The target was a LytTR family transcriptional regulator DNA-binding domain-containing protein from a Bacteroidota bacterium.

Target sequence: MAVPLTFRKNGFPYIRDGEDVLYAMAKDQNAILQFENGDQEMFGYRLNKFHQLVYLSNLFRRVHRSYLVKLCKVVNCKWLKAILANGEIIPLSRKGYKIVKKYLAMQKKQAALQDSSAS

Starting antibody Fv, numbered sequentially along each chain: VH: QVQLQQPGAELVKPGASVKLSCKASGYTFTDALMNWVKQRPGQGLEWIGNIVPEGGNTNYNERFKSKATLTVDTSSSTAYMQLSSLTSDDSAVYYCARQSKETTGLDYWGQGTLVTVSA VL: EIVMTQAAPSVPVTPGESVSISCRSSKSLPELGGYSSLYWFLQRPGQSPQLLIYRISNRYSGVPDRFSGSGSGTAFTLRISRVEAEDVGVYYCLQSHLGILTFGAGTKLELK

The predicted pose of the binder on its target:
Amino acid sequence: MAVPLTFRKNGFPYIRDGEDVLYAMAKDQNAILQFENGDQEMFGYRLNKFHQLVYLSNLFRRVHRSYLVKLCKVVNCKWLKAILANGEIIPLSRKGYKIVKKYLAMQKKQAALQDSSAS
Amino acid sequence: QVQLQQPGAELVKPGASVKLSCKASGYTFTDALMNWVKQRPGQGLEWIGNIVPEGGNTNYNERFKSKATLTVDTSSSTAYMQLSSLTSDDSAVYYCARQSKETTGLDYWGQGTLVTVSA
Amino acid sequence: EIVMTQAAPSVPVTPGESVSISCRSSKSLPELGGYSSLYWFLQRPGQSPQLLIYRISNRYSGVPDRFSGSGSGTAFTLRISRVEAEDVGVYYCLQSHLGILTFGAGTKLELK
């Protein structure tokens, strides 16, 4: 477990890995964490705190003032929106859009190189 | 080969401000957090805060929130700390220290800047 | 909020002896929730601090295997087997919790 985060349900503690988050979004003074398995948790701190805790894992990018996303789970983007592997759509800032477009272009190039090796 | 370059000394008057620099080389600046640590002569280490290079997100020791301001310039791989309203209590060595993914700890330190606040 | 206590400000040692340096947190690391970890540093006279142990028990690159870290809950120990003259200096523990770092006051290792 790379980034252990503790949550409580009905007084009982449990732990999740922050690296299993698909995206995080700001809500009021807290962050909502959407996990890859479909579960959702209230983080209890601001989005910036979550970003600080997972920054060193190099899995996430801040793509909107209110959204942090696991970049490798973005499958497409258009019109300042990112389409995620689970079908969800999140907004992108102009800077976030450039980040995602660059990433997707690199993935397309990498896939083309792998097809060439396989032949 | 990682290096954190800090100026050796700064002499300042009470009530003034000073901006300390920490120039990083030998690693990708945005892959790690930058931390600042105070050490008064003959005393222990005090953590001041850290900064996430992407977006400039900061995390402060409560004791330093009104004293220190952390910033970065990613284009020059340089971190900065501004100390305001200087008093003799601010006379100390100030270190920058890298926080990397490998250790999650402070694995490389600058040589420190000696700040002397003199009436 | 969290206080890190190194109860011994100084520990005298004879070269060749083994020594332990203690660090206590005011709260258990598991009780804090979120991400928490503990680190050890050495500051030799006139030098910057250097990392020795990260995440309780992992030796940093280049640190001799005579250094070891252990502990859980509120109590942590740095052990130095067969102390050498170059090991003199001040040892600090550091606790990380939710991105906030807190140093202990330091323990000076001195030759008798």
């Amino acid at each position: 477990m790379a980034v252990p985060l503790t949550f409580r349900k009905n007084g009982f503690p449990y732990i999740r890995d922050g690296e299993d988050v698909l995206y995080a979004m700001a809500k009021d003074q807290n962050a909502i964490l959407q996990f890859e398995n479909g579960d959702q948790e209230m983080f209890g701190y601001r989005l910036n705190k979550f970003h600080q805790l997972v920054y060193l894992s190099n899995l996430f990018r801040r793509v909107h003032r209110s959204y942090l996303v696991k970049l490798c789970k973005v499958v497409n983007c258009k019109w300042l929106k990112a389409i995620l592997a689970n079908g969800e759509i999140i907004p992108l800032s102009r800077k976030g859009y450039k980040i995602v477009k660059k990433y997707l272009a690199m993935q397309k190039k990498q896939a083309a190189l792998q097809d060439s090796s396989a032949s | 080969q990682v290096q954190l370059q800090q100026p050796g000394a700064e002499l300042v008057k009470p009530g003034a401000s000073v901006k300390l620099s920490c120039k990083a080389s030998g690693y990708t600046f945005t892959d790690a957090l930058m931390n600042w640590v105070k050490q008064r002569p003959g005393q222990g280490l005090e953590w001041i805060g850290n900064i996430v290079p992407e977006g400039g997100n900061t995390n402060y020791n409560e004791r330093f929130k009104s004293k220190a301001t952390l910033t970065v310039d990613t284009s020059s791989s340089t971190a900065y700390m501004q100390l305001s309203s200087l008093t003799s209590d601010d006379s100390a060595v100030y270190y920058c220290a890298r926080q990397s993914k490998e250790t999650t700890g402070l694995d490389y330190w600058g040589q420190g800047t000696l700040v002397t606040v003199s009436a | 909020e969290i206080v890190m206590t190194q109860a011994a400000p100084s520990v005298p040692v004879t070269p060749g002896e083994s020594v332990s340096i203690s660090c206590r947190s005011s709260k258990s690391l598991p009780e804090l929730g979120g991400y928490s970890s503990l680190y050890w540093f050495l500051q030799r006279p006139g030098q910057s601090p250097q990392l020795l142990i990260y995440r309780i028990s992992n030796r940093y690159s280049g640190v001799p295997d005579r250094f070891s870290g252990s502990g859980s809950g509120t109590a942590f120990t740095l052990r130095i087997s067969r102390v050498e003259a170059e090991d003199v200096g001040v040892y600090y523990c550091l606790q990380s919790h939710l991105g906030i770092l807190t140093f202990g006051a330091g323990t000076k290792l001195e030759l008798k």

All structures and binding outcomes here were computed predictions, and none was checked by experiment.

Mutant: VH N57Y+Q99R; predicted classification: strongly affinity-reducing. In the starting design, which was the first template, VH Asn57 hydrogen-bonded to target Gln52 and the Asn48 backbone, while VH Gln99 only grazed target Leu56. The mutant could not be placed reliably on the target, and the effects of the two larger side chains could not be separated.

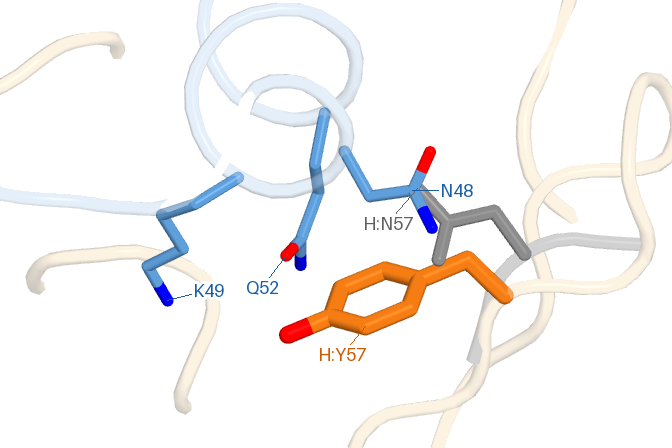
VH N57Y near target Asn48, Lys49 and Gln52, with the old side chain gray, the new one orange and target residues blue. The close-ups each come from a single predicted structure, whose polar contacts are dashed; the discussion ignores those that don't recur across predictions.

Carrying VH L33K, the binder formed a weaker predicted interaction than the template did. Leu33 in CDR-H1 had rested against target Tyr55 and Leu56. The lysine mutant had no dependable binding geometry, plausibly because burying a charge against this hydrophobic pair is costly.

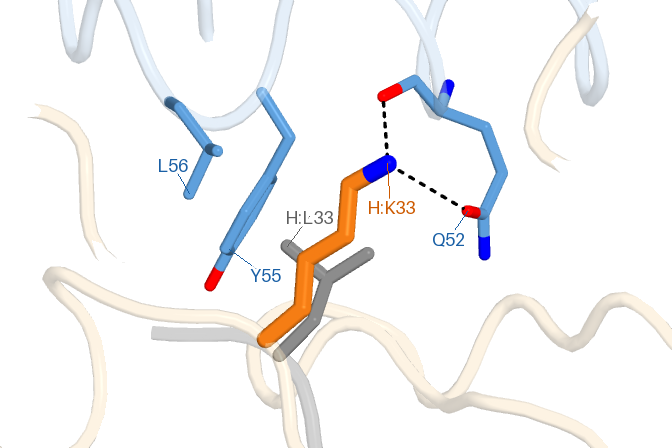
VH L33K beside target Gln52, Tyr55 and Leu56.

Due to VH P53A, the modelled interaction was severely undermined. Pro53 in CDR-H2 had lain against target Tyr55, and no convincing complex emerged with alanine. Proline probably supplied both a surface for the aromatic ring and a restraint on the loop's shape.

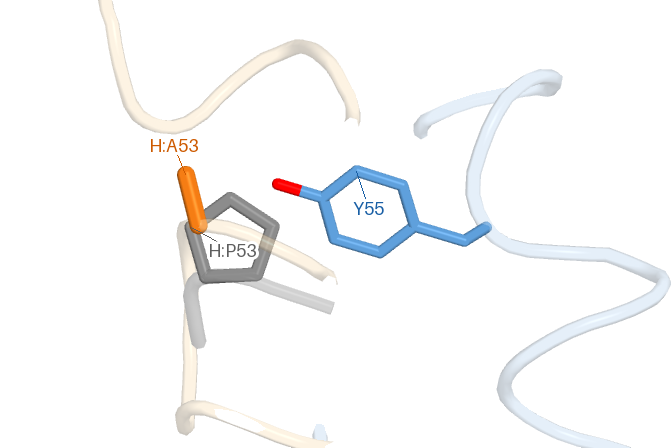
VH P53A beside target Tyr55.

Versus the template, VH N59S was predicted to be the stronger binder. Asn59 had hydrogen-bonded to target Lys49 and touched Gln52, whereas serine hydrogen-bonded to Gln52. That target residue also gained a bond from VH Asn50 and lost one from the VH Thr58 backbone. The shorter side chain may have allowed a better polar network around it. This mutant became the template.

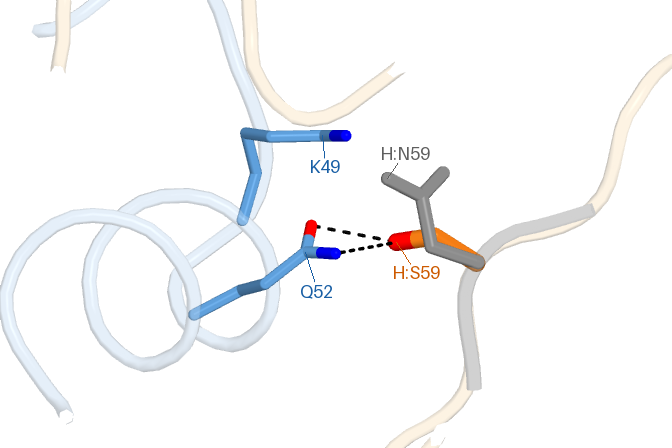
VH N59S with target Lys49 and Gln52.

Mutant: VH L33M+K101R; predicted classification: affinity-enhancing. Methionine kept leucine's contacts with target Tyr55 and Leu56. In CDR-H3, Lys101 had only leaned on target Leu56, but arginine formed a salt bridge with Glu19, packed against Leu56 and Ser57, and hydrogen-bonded to both their backbones. VH Gln99 also settled against Leu56. Arginine's multiple hydrogen-bond donors offered a likely explanation, although this pair did not isolate either mutation. Both were carried forward.

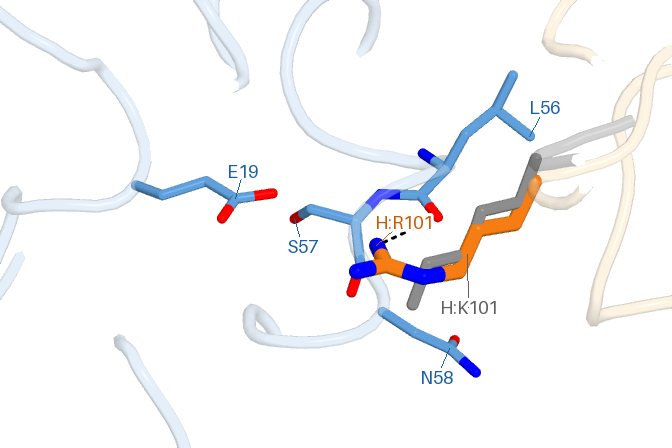
VH K101R with target Glu19, Leu56, Ser57 and Asn58.

With VL G99L, the binder was expected to hold the target less tightly than the template did. The backbone of Gly99 in CDR-L3 had hydrogen-bonded to target Gln52, and leucine replaced this with packing against Gln52 and Leu53. VH Asn57 gained contact with Gln52, but VH Asn50 lost its bond there and VH Gln99 left target Leu56. The added bulk apparently cost more in polar bonding than it returned.

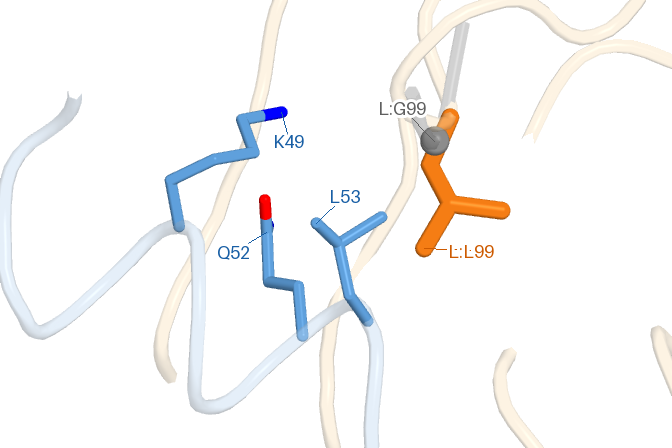
VL G99L near target Lys49, Gln52 and Leu53.

VH E54L+N57T greatly undermined the predicted interaction. Glu54 had made a salt bridge with target Arg61 and hydrogen bonds to His51 and the Arg62 backbone, whereas leucine engaged only Tyr55. Thr57 still touched target Asn48 but lacked asparagine's bond to its backbone. VL Tyr35 also lost target Pro4, and VL Gly99 its bond to Gln52. The missing polar contacts probably mattered, though neither mutation could be blamed alone.

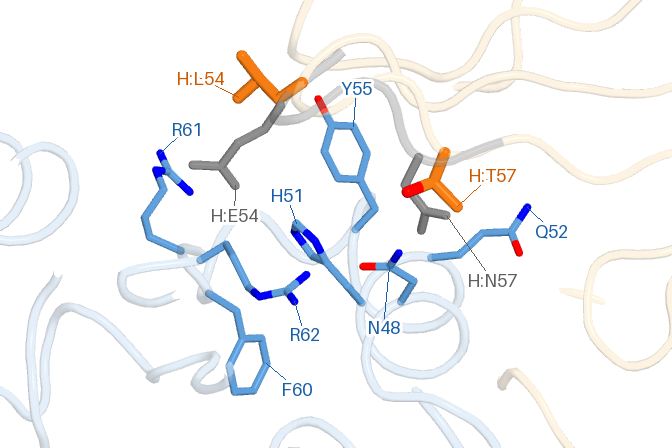
VH E54L+N57T with target Asn48, His51, Tyr55, Arg61 and Arg62.

Compared with the template, VH D31L+R101S was modelled as the weaker binder. VH position 31 only skimmed the target with either side chain. Ser101 retained contact with target Leu56 but gave up the Glu19 salt bridge and the bonds to the Leu56 and Ser57 backbones, making the loss of arginine the likelier cause.

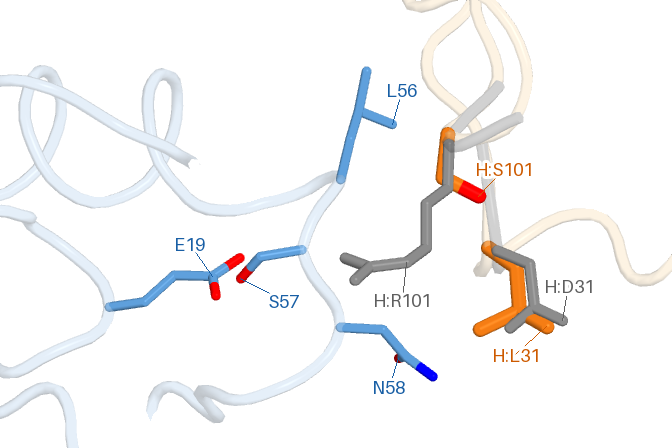
VH D31L+R101S near target Glu19, Leu56, Ser57 and Asn58.

Mutant: VH V52L; predicted classification: affinity-enhancing. Val52 had covered target Gln52 and Tyr55, and the longer leucine reached His51 too, probably fitting the helix surface more fully. New hydrogen bonds joined VH Asp31 to target Asn58 and VL Tyr35 to the target Thr6 backbone. The gain came despite losing the salt bridge from VH Glu54 to Arg61 and the packing of VH Gln99 and Arg101 against target Leu56 and Ser57, respectively. V52L joined the template.

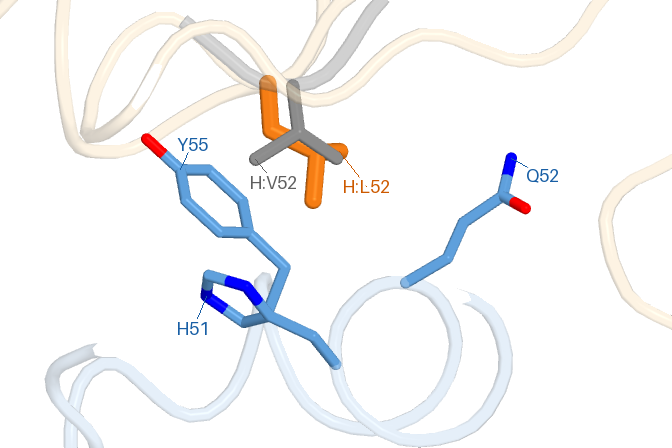
VH V52L with target His51, Gln52 and Tyr55.

Carrying VH M33W, the binder had a far weaker computed interaction than the template. Met33 had fitted against target Tyr55 and Leu56, while tryptophan yielded no trustworthy arrangement. Its rigid rings were probably too large for a site that accepted leucine and methionine.

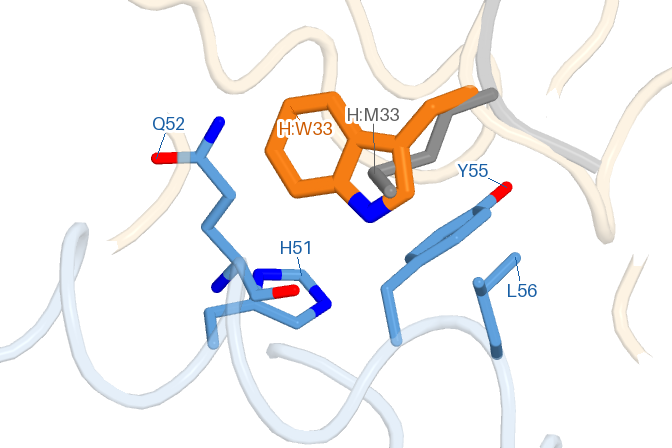
VH M33W laid onto the template's pose, with target His51, Gln52, Tyr55 and Leu56.

Due to VL L98Q, the predicted interaction was sharply weakened. Glutamine preserved the backbone hydrogen bond to target Lys49 but lost leucine's packing against Tyr45. VH Asp31 also lost its bond to target Asn58, and VL Tyr35 its contacts with target Leu5 and Thr6. A nonpolar contact at Tyr45 may therefore have steadied the wider interface.

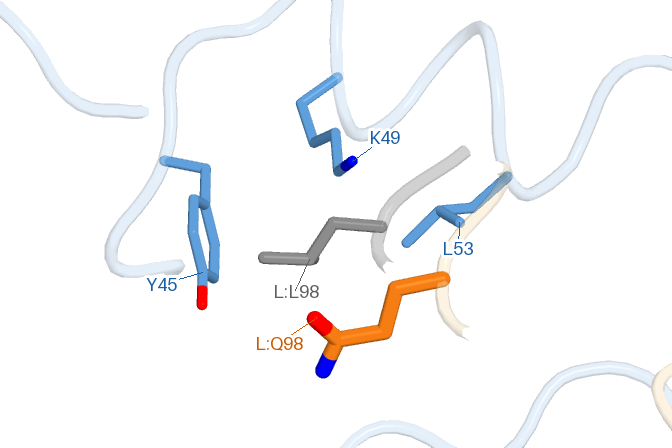
VL L98Q with target Tyr45, Lys49 and Leu53.

Versus the template, VH E54N was predicted to bind about equally well. Both residues lay against target Tyr55 and Arg61 and bonded to Tyr55 through their own backbone. With the Arg61 salt bridge already absent, the negative charge seemed dispensable. The template kept Glu54.

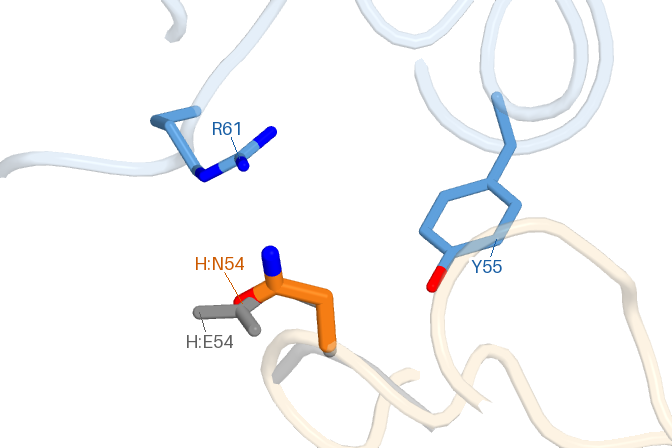
VH E54N beside target Tyr55 and Arg61.

Mutant: VH N57F+R101E; predicted classification: strongly affinity-reducing. No reliable complex was obtained. Phenylalanine could not reproduce the Asn57 bond to the target Asn48 backbone, and glutamate would bring a like charge toward target Glu19, the partner of Arg101. Either change could have contributed.

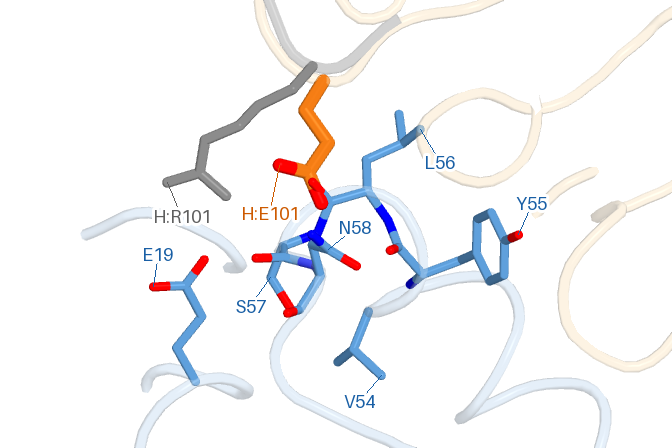
VH R101E laid onto the template's pose, with target Glu19 and Val54 through Asn58.

With VH R101Q alone, the modelled interaction was much weaker than the template's. Glutamine still touched target Leu56 but made neither the Glu19 salt bridge nor the bond to the Leu56 backbone, and VH Asp31 lost its bond to target Asn58. This single mutation suggested that polarity was insufficient without arginine's charge and reach.

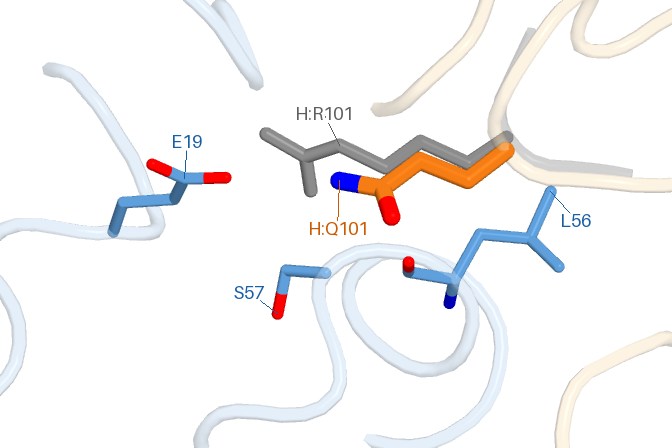
VH R101Q with target Glu19, Leu56 and Ser57.

Owing to VH N57L+R101W, the computed interaction was heavily undermined. The mutations removed the side chains that had bonded to the target Asn48 backbone and paired with Glu19, and the mutant's placement was too uncertain to assign new contacts. Hydrophobic bulk seemed a poor substitute at one or both sites.

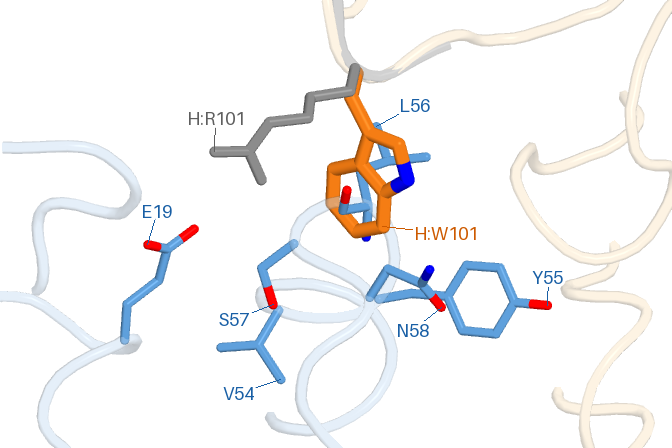
VH R101W laid onto the template's pose, with target Glu19 and Val54 through Asn58.

Against the template, VL Y35K was expected to be a similarly good binder. Tyr35 in CDR-L1 had contacted target Leu5, Phe43 and Leu53 and bonded to the Thr6 backbone, while lysine merely brushed Met1 and Pro4. The contacts did not explain why this loss was tolerated. Tyr35 was retained.

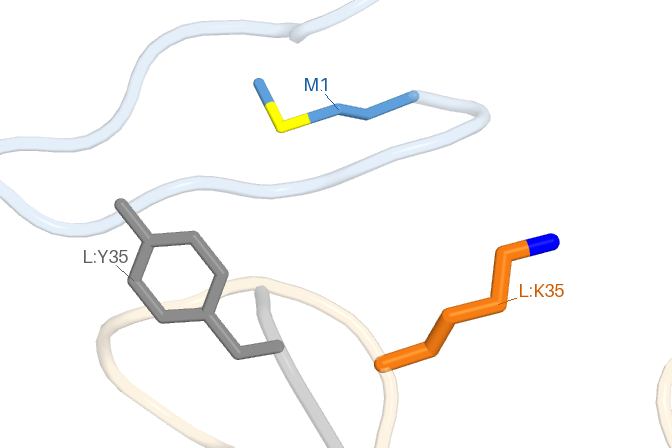
VL Y35K near target Met1, with the template laid onto the mutant's pose.

Mutant: VL G34V; predicted classification: affinity-neutral. The Gly34 backbone had hydrogen-bonded to target Thr6. Valine instead touched target Ala2 and formed a backbone-to-backbone bond with it, so one contact near the target's N-terminus may have compensated for another. The template was unchanged.

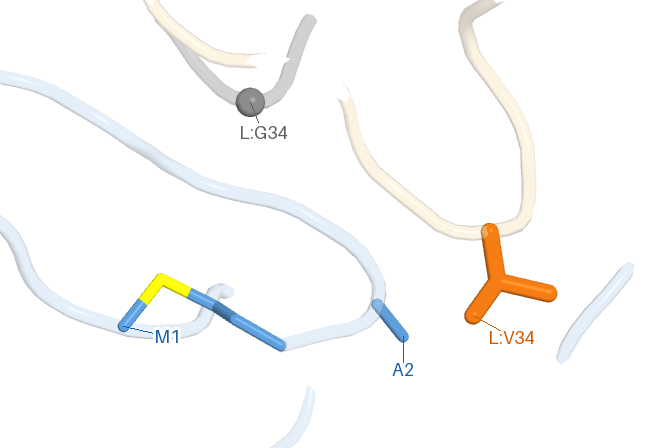
VL G34V near target Met1 and Ala2, with the template laid onto the mutant's pose.

The best design carried VH L33M+V52L+N59S+K101R with the original VL. Its interface was modelled with confidence, and it was predicted to bind far better than the starting Fv.

Final sequence: VH: QVQLQQPGAELVKPGASVKLSCKASGYTFTDAMMNWVKQRPGQGLEWIGNILPEGGNTSYNERFKSKATLTVDTSSSTAYMQLSSLTSDDSAVYYCARQSRETTGLDYWGQGTLVTVSA VL: EIVMTQAAPSVPVTPGESVSISCRSSKSLPELGGYSSLYWFLQRPGQSPQLLIYRISNRYSGVPDRFSGSGSGTAFTLRISRVEAEDVGVYYCLQSHLGILTFGAGTKLELK

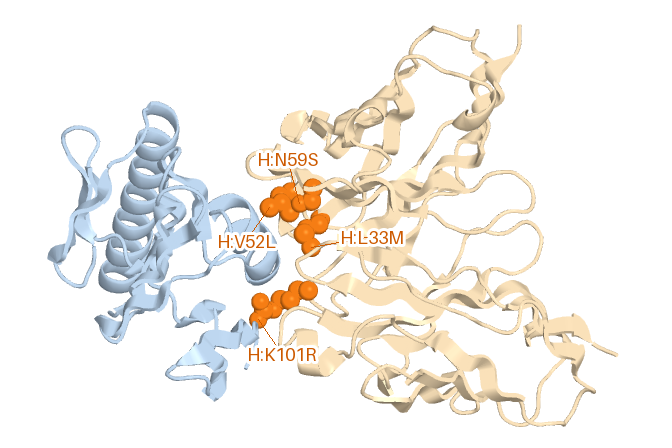
The final complex, with the target pale blue, the binder pale orange and side chains that differ from the start as orange spheres.

Overall, the predictions favored a fitted nonpolar surface against the target helix bearing His51, Tyr55 and Leu56: methionine or leucine at VH 33, leucine at VH 52 and proline at VH 53. VL Leu98 supplied a second nonpolar contact at target Tyr45. Around these, they favored VH Arg101 to reach target Glu19 and the Leu56 backbone, and a small polar serine at VH 59 to bond with target Gln52 alongside VH Asn50. VH Asn57 looked worth keeping for its bond to the target Asn48 backbone, although it was never mutated alone.

Single substitutions were tolerated at VH 54 (asparagine), VL 34 (valine) and VL 35 (lysine). The predictions disfavored lysine or tryptophan at VH 33, alanine at VH 53, a polar glutamine at VL 98, leucine's bulk at VL 99, and giving up the arginine at VH 101.